Biochemist: How does a nanobody cover exposed hydrophobic side chains while also satisfying the glutamates and backbone groups beside them? That is the problem at this site on a C-type lectin domain-containing protein from Nematostella vectensis.

The target is: MGWYVARAACVSLGGDLVKISSEEENQFVRTISASGGSWIGLKRENDGFRWVADNSLISYTSWAPGEPNGSGQCVWMGFTSLTKWDDNFCDYQYGFVCELLV

The starting nanobody is: QVQLVESGGGVVQPGRSLRLSCAASGFTFIIDHMGWYRQAPGKQRELVARIRISDGATNYADSVKGRFTISRDNSKNTMYLQMNSLKPEDTAVYYCAAIFRYGDRLLLDYWGQGTQVTVSS

In silico complex, binder last:
């Protein structure tokens, strides 16, 4: 599903798209995510990339080589064995990882 | 290979019962919760029931309280959803999901393929 649809799904499940704050967390999210790639809760805004769960500016990053290249506004991870992130068009079809409220 | 496999769906009349099963295999991480979610045509996927693995604590959507019961069988690594007093409004594809803990956060990404439940006369 596209990024906005995926976000709406996470919100309807009682959470939001995942925020990733460390390399250890990045590896864990990749391990539990779908093999075909997964949307994460990071989106390009006017002042940089922001996590949608708490509107914080990006600090920890895991960009793939040459990324972000400006190709899109929405961020996904996990292209074939990689924990790296890529900006892409928000209507592309990927899996997604939700972060749930406890 | 991590897998969740749902079964037990079907077509039933209102007021009847069904029991859904979810078999989990291939997990190398401790599952913190397992849950049933459903998606009706044209609607978003929603929580039906959730069970915490450590102590069996349950959480239900208001629309199913008193009618549905989630349970698990640790010896078979299988979760169940007993659905009593089914209504047409319960018609949906039902999904099993695994919920993992990372620190103080819960992450949800593993879904089964879904099983169709249709309640009609």
């Amino acid at each position: 599903m596209g990024w906005y649809v995926a976000r709406a799904a996470c919100v309807s499940l009682g959470g939001d798209l995942v925020k990733i704050s460390s390399e250890e967390e990045n590896q864990f999210v990749r391990t539990i995510s779908a093999s075909g790639g997964s949307w994460i809760g990071l989106k390009r805004e006017n002042d940089g990339f922001r996590w949608v769960a708490d509107n914080s500016l990006i600090s920890y990053t895991s960009w793939a080589p040459g990324e972000p290249n400006g190709s899109g506004q929405c961020v996904w991870m996990g292209f074939t064995s990689l924990t790296k992130w890529d900006d892409n068009f928000c209507d592309y079809q990927y899996g997604f990882v939700c972060e749930l409220l406890v | 290979q991590v897998q969740l496999v749902e079964s037990g769906g079907g077509v039933v009349q209102p007021g009847r019962s069904l029991r859904l099963s979810c078999a989990a295999s291939g997990f190398t991480f401790i599952i913190d919760h397992m849950g049933w979610y459903r998606q009706a045509p044209g609607k978003q996927r929603e929580l039906v029931a959730r069970i915490r693995i450590s102590d069996g604590a349950t959480n239900y959507a208001d629309s199913v309280k008193g009618r549905f019961t989630i349970s698990r069988d640790n010896s078979k690594n299988t979760m169940y959803l007993q659905m009593n007093s089914l209504k047409p409004e319960d018609t949906a594809v039902y999904y099993c999901a695994a919920i993992f803990r990372y620190g103080d956060r819960l992450l949800l990404d593993y879904w089964g393929q879904g099983t169709q439940v249709t309640v009609s006369s």

Structural biologist: Every structure and effect here is a computed prediction, with no binding measurements behind it. Numbering runs sequentially along each chain, without an antibody scheme. The binder's CDR3 loop pairs with a target strand at Cys98 and Leu100, and lies against a target helix bearing Glu24, Glu25, Phe28 and Ile32. Its framework meets target Ala8, Ser12 and Leu13.

Biochemist: What does the binder mutation R50P, in CDR2, do?

Structural biologist: It is predicted to be neutral. Arg50 only grazes target Leu100, and proline makes no lasting contact, so there seems little to lose. The starting sequence remains the working design.

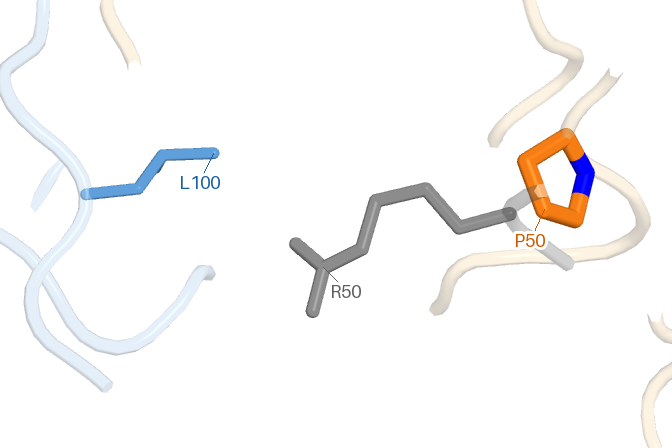
R50P near target Leu100, with the old side chain gray, the new one orange and target residues blue. Each close-up shows one of several predicted models, with close polar atoms joined by dashes; the text goes by what most predictions agree on, which may be fewer bonds.

Biochemist: What about Y102F with D109Y, both in CDR3?

Structural biologist: That is a large predicted gain, and it becomes the working design. Phe102 keeps the tyrosine's packing against target Glu24, Glu25 and Phe28, without its hydrogen bond to the Glu25 backbone. Asp109 bonds to the target backbone at Ser33 and Ala34, whereas Tyr109 bonds to Ser35 and adds contact with Phe96. Removing a charge from beside hydrophobic residues may help, though this variant cannot separate the mutations.

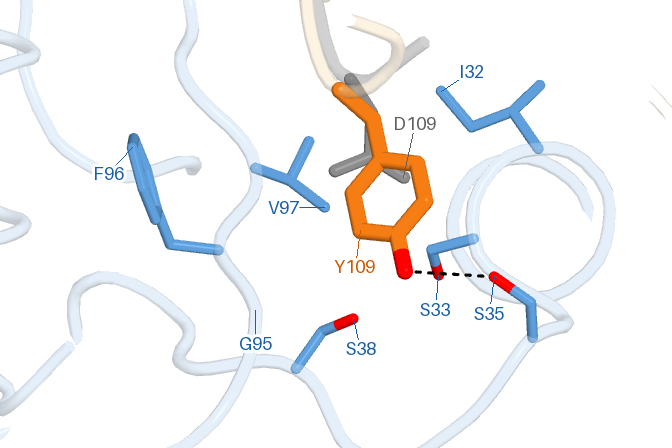
D109Y with target residues including Ser33, Ser35, Phe96 and Val97.

Biochemist: And L107F with Y109S?

Structural biologist: The pair is predicted to improve binding, and both are carried forward. Leu107 touches target Phe28, Ile32 and Glu99; the larger Phe107 also reaches Val18 and Val97, apparently filling the space between helix and strand more fully. Ser109 gives up the tyrosine's contacts with target Ser33, Ser35 and Phe96, but hydrogen-bonds to the Ile32 backbone and rests against Ile32 and Val97. Either mutation could be responsible.

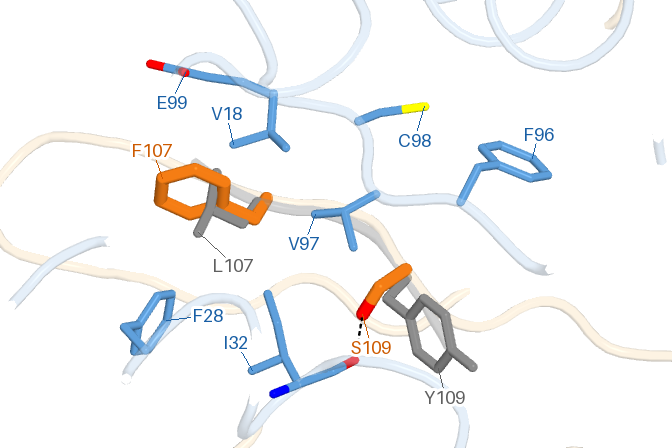
L107F and Y109S with target residues including Val18, Phe28, Ile32 and Val97.

Biochemist: How does Y110I fare?

Structural biologist: It is predicted to be beneficial and joins the working design. Tyr110 touches target Ile32 and hydrogen-bonds to the Ser33 backbone. Isoleucine loses that bond but contacts both Ile32 and Ala34, suggesting that a compact hydrophobic side chain suits the end of this helix.

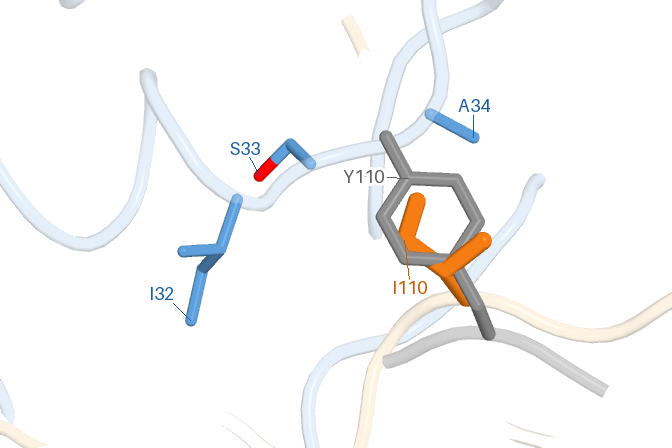
Y110I beside target Ile32, Ser33 and Ala34.

Biochemist: What happens with S54R, in CDR2?

Structural biologist: Predicted binding is essentially unchanged. Neither serine nor arginine holds a contact with the target, so the added charge presumably has no partner. The working design keeps Ser54.

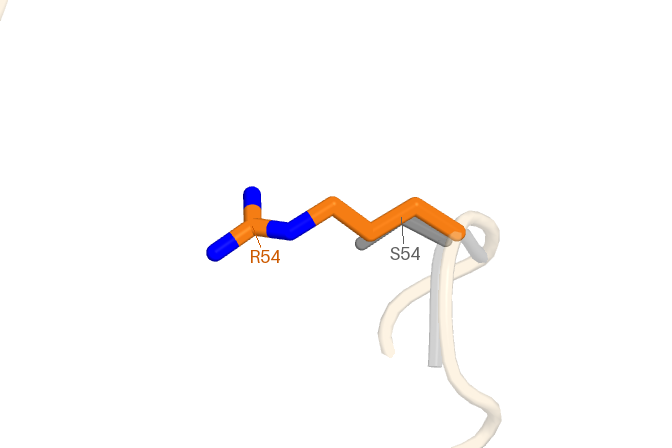
S54R, with no target residue near enough to draw.

Biochemist: What about F102L with S109W?

Structural biologist: There is a large predicted loss, so neither is kept. The binder sits differently: Leu102 leaves the phenylalanine's helix patch and just brushes target Leu13. Trp109 lies against target Glu25, Phe28, Val29 and Glu99, and its backbone pairs with Cys98 and Leu100, the usual partners of binder Leu108 and Leu106. Perhaps tryptophan's bulk shifts the loop, but Leu102 may contribute too.

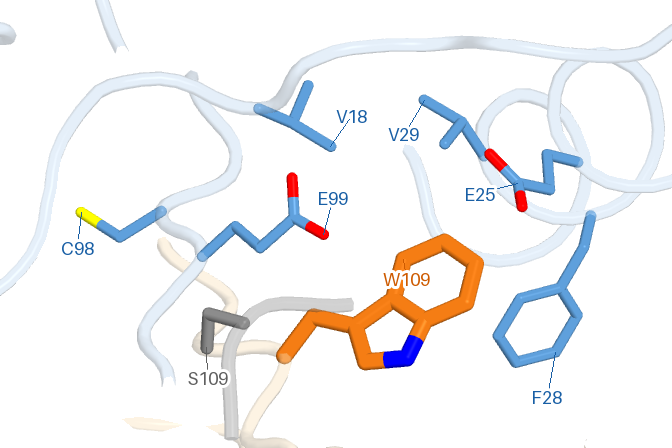
S109W, with the old binder laid onto the new pose, near target Glu25, Phe28, Val29 and Glu99.

Biochemist: And F107L with L108V?

Structural biologist: This variant is predicted to impair binding severely and is set aside. Leu107 no longer reaches target Val18 and Val97. Val108 preserves the leucine's backbone bond to target Cys98 and its contact with Leu100. That points toward the missing ring at 107, although valine's branching could also disturb the loop.

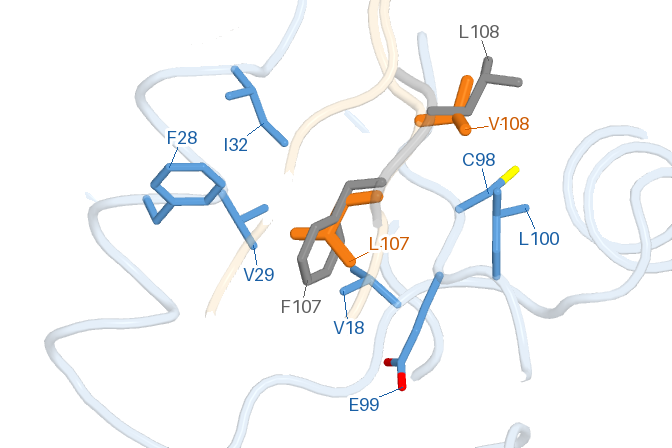
F107L and L108V with target residues including Val18, Phe28, Cys98 and Leu100.

Biochemist: What does F102Y do alone?

Structural biologist: It is predicted to be harmless, with no advantage, so Phe102 stays. Both rings cover target Glu24, Glu25 and Phe28, and the hydroxyl adds a hydrogen bond to Glu24. The ring seems to be what counts. This also hints that D109Y drives the earlier gain, though the surrounding sequence differs.

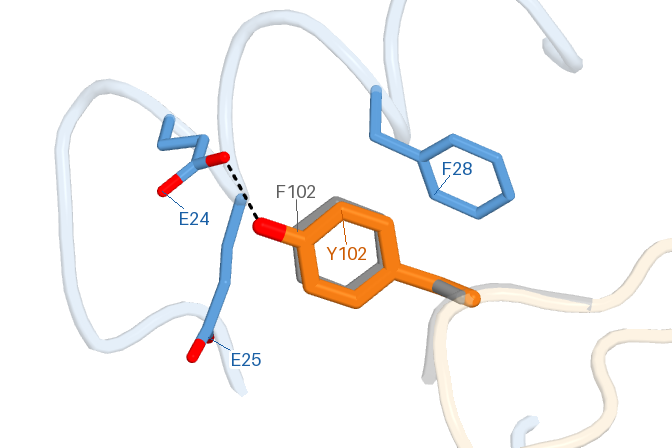
F102Y beside target Glu24, Glu25 and Phe28.

Biochemist: How about R101L with S109D?

Structural biologist: Together they are predicted to be strongly deleterious, and the working design stands. Arg101 only skims target Phe28, and leucine has no steady partner. Asp109 still touches target Ile32 but lacks the serine's bond to its backbone and the Val97 contact. Binder Phe107 also loses Ile32. A carboxylate may be costly in these nonpolar surroundings, though R101L could share the blame.

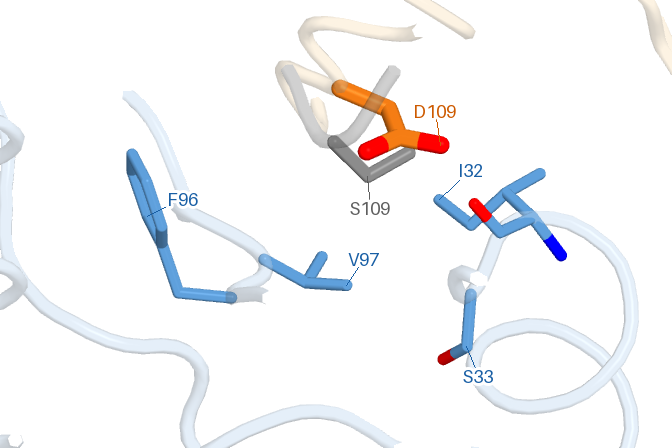
S109D among target Ile32, Ser33, Phe96 and Val97.

Biochemist: And if S109D comes with F102Y?

Structural biologist: The predicted loss is again large, and neither is adopted. Asp109 makes only glancing contacts, without the serine's hydrogen bond, while Tyr102 retains just Phe28 of its three target partners. Since F102Y alone is neutral, aspartate is the likelier cause.

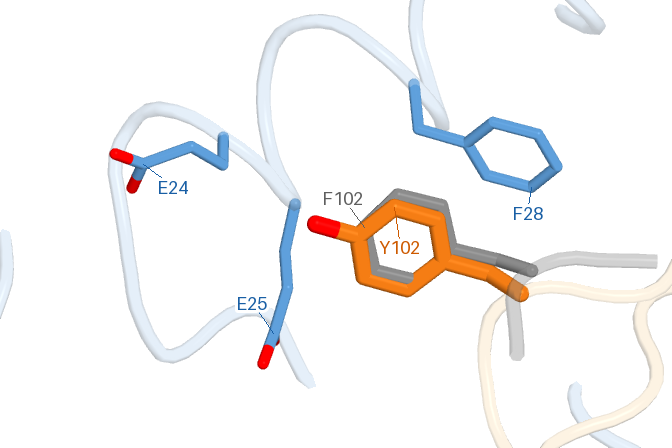
F102Y in this variant, with target Glu24, Glu25 and Phe28.

Biochemist: What about F102L with I110Y?

Structural biologist: That is predicted to be harmful and is not kept. Leu102 holds target Glu25 and Phe28 but loses Glu24. Tyr110 touches target Ile32 and Ala34, as isoleucine does, and regains the Ser33 backbone bond. Undoing the helpful Y110I plausibly costs something, although the contacts at 110 don't show why.

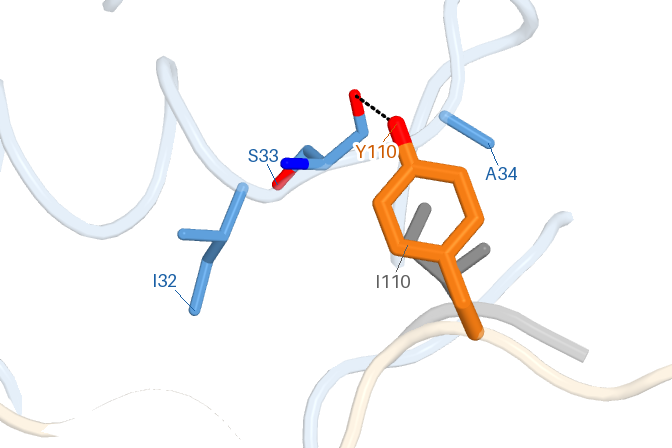
I110Y beside target Ile32, Ser33 and Ala34.

Biochemist: And I99L with I110Y?

Structural biologist: This too is predicted to impair binding, so both isoleucines stay. Binder Ile99 rests against target Leu100, which the differently branched leucine hardly reaches, and binder Leu106 loses its packing there as well. Tyr110 behaves as in the previous variant. Poorer coverage of Leu100 may matter, but it cannot be separated from the tyrosine's effect.

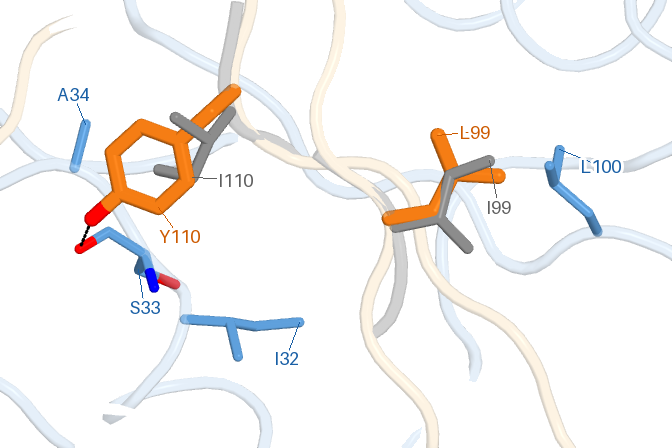
I110Y and I99L with target Ile32, Ser33, Ala34 and Leu100.

Biochemist: What does S109G do?

Structural biologist: On its own it brings a large predicted loss, so serine stays. Glycine loses the hydrogen bond to target Ile32 and only brushes Ile32, Phe96 and Val97. Binder Phe107 loses target Val97, and binder Leu106 stops packing against target Leu100. Serine may therefore steady the loop, which flexible glycine fails to do despite a new backbone bond from binder Ile110 to target Ile32.

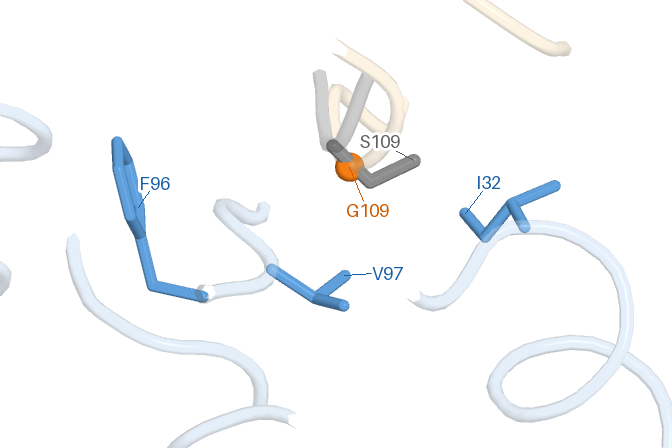
S109G near target Ile32, Phe96 and Val97.

Biochemist: And F100Y together with S109G?

Structural biologist: The combination is predicted to be deleterious, leaving the working design unchanged. Gly109 shows the same faint contacts. Binder Phe100 touches only target Ile32, while Tyr100 also reaches Phe28. The loss is smaller than with glycine alone, so tyrosine may compensate partly, though Phe100 also gains Phe28 in that variant, so this contact is no explanation.

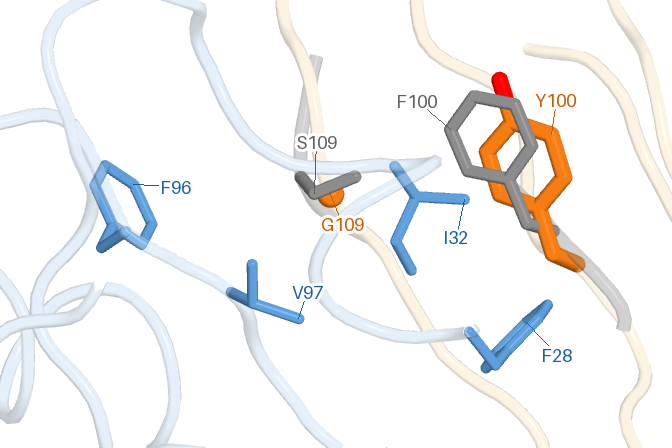
S109G and F100Y with target Phe28, Ile32, Phe96 and Val97.

Biochemist: How does F102Y with I110Y come out?

Structural biologist: As a predicted loss, and neither is retained. Tyr102 keeps target Glu25 and Phe28 but loses Glu24, while Tyr110 keeps target Ile32 but loses Ala34. Given that F102Y alone is neutral, this supports a preference for isoleucine at 110.

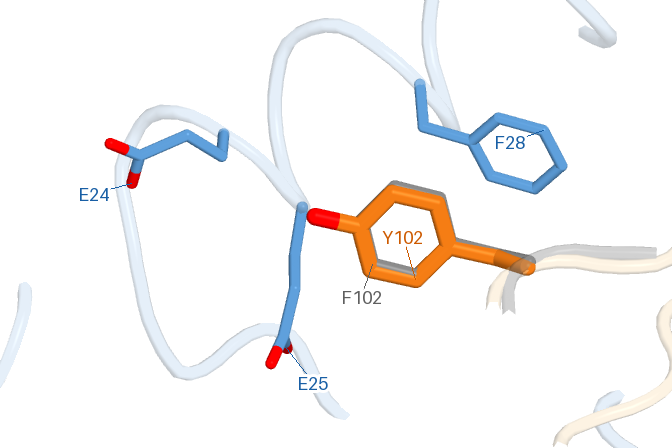
F102Y shown against target Glu24, Glu25 and Phe28.

Biochemist: What about D104F with F107V?

Structural biologist: They are predicted to be very harmful, and both are dropped. Neither residue at 104 has a stable target contact. Val107 retains target Phe28 and Ile32 but loses Val18, Val97 and Glu99. As with leucine, a smaller side chain probably underfills this space, although an indirect effect of D104F remains possible.

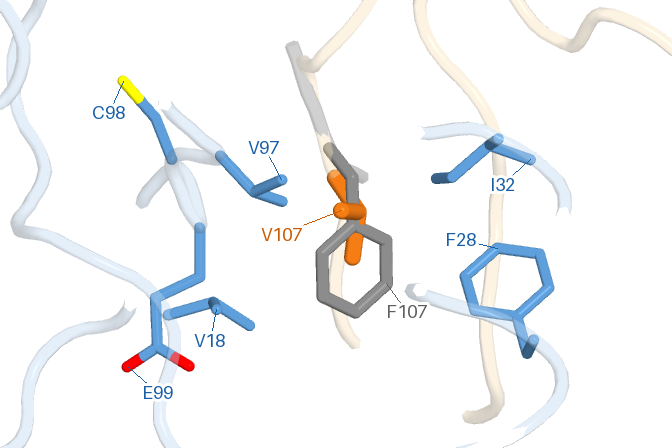
F107V among target Val18, Phe28, Ile32, Val97, Cys98 and Glu99.

Biochemist: And R101F with F102Q?

Structural biologist: Binding is predicted to be greatly impaired, so the working design holds. Phe101 trades the arginine's slight touch on target Phe28 for contact with the target's terminal Val102. Binder Gln102 keeps only target Phe28, losing both glutamates. Binder Ile99 and Phe107 also lose target Leu100 and Val97, respectively. The new contact may draw the loop aside, or glutamine may replace the ring poorly.

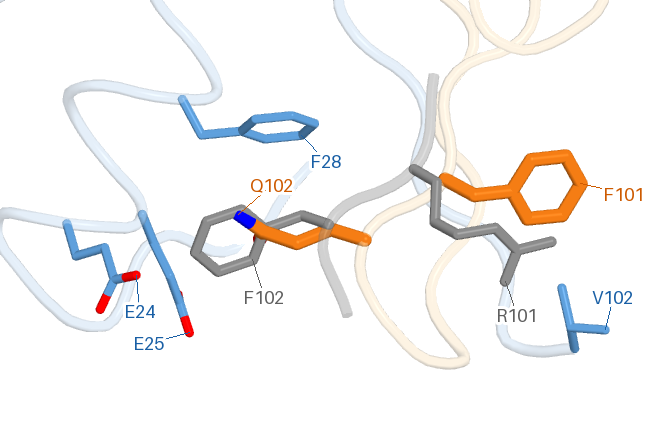
F102Q and R101F with target Glu24, Glu25, Phe28 and Val102.

Biochemist: What happens with R105N and I110Q?

Structural biologist: The pair is predicted to be deleterious and is not carried forward. Arg105 forms salt bridges with target Glu25 and Glu99 and bonds to the Lys19 backbone; the shorter, uncharged asparagine manages only a hydrogen bond to Glu99. Gln110 exchanges packing against target Ile32 and Ala34 for a bond to the Ile32 backbone. Lost charge pairing and lost hydrophobic contact could both contribute.

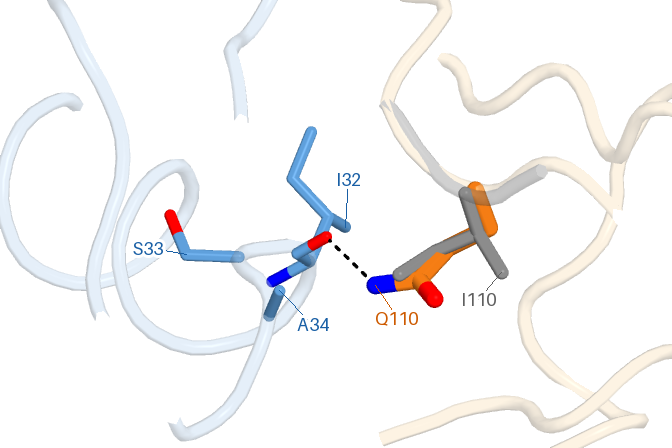
I110Q beside target Ile32, Ser33 and Ala34.

Biochemist: Which design is best overall?

Structural biologist: The working design carrying Y102F, L107F, D109S and Y110I. It shows a large predicted gain over the start, and its interface is modelled with confidence.

Its sequence is: QVQLVESGGGVVQPGRSLRLSCAASGFTFIIDHMGWYRQAPGKQRELVARIRISDGATNYADSVKGRFTISRDNSKNTMYLQMNSLKPEDTAVYYCAAIFRFGDRLFLSIWGQGTQVTVSS

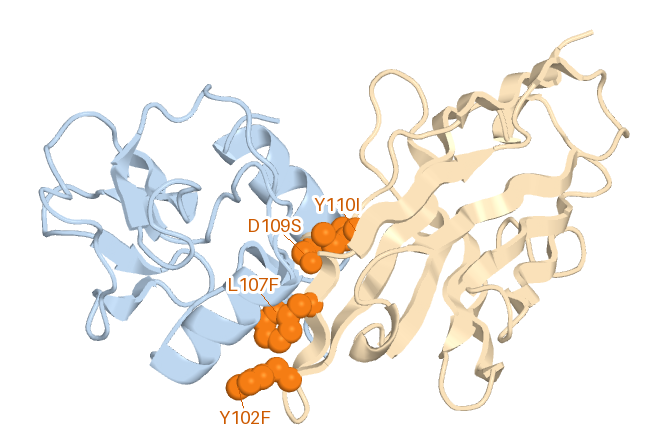
The whole final complex, with the target pale blue, the binder pale orange and side chains that differ from the start as orange spheres.

Biochemist: So what does this target want from a binder?

Structural biologist: The predictions favor a CDR3 whose Leu106 and Leu108 pair their backbones with target Leu100 and Cys98. Around that pairing, they favor a large aromatic at binder 107, reaching target Val18 and Val97; phenylalanine or tyrosine at 102, lying along the helix; serine at 109, bonded to the target's Ile32 backbone; and a compact hydrophobic residue like isoleucine at 110. The best model also keeps binder Arg105 between target Glu25 and Glu99, binder Ile99 against target Leu100, and framework Tyr37 and Trp111 against target Leu13.

They disfavor glycine or aspartate at binder 109 and tyrosine at 110. With less certainty, because those mutations come paired, they also argue against tryptophan at 109, smaller side chains at 107, losing the ring at 102, and replacing Arg105 or Ile110 with a polar amide.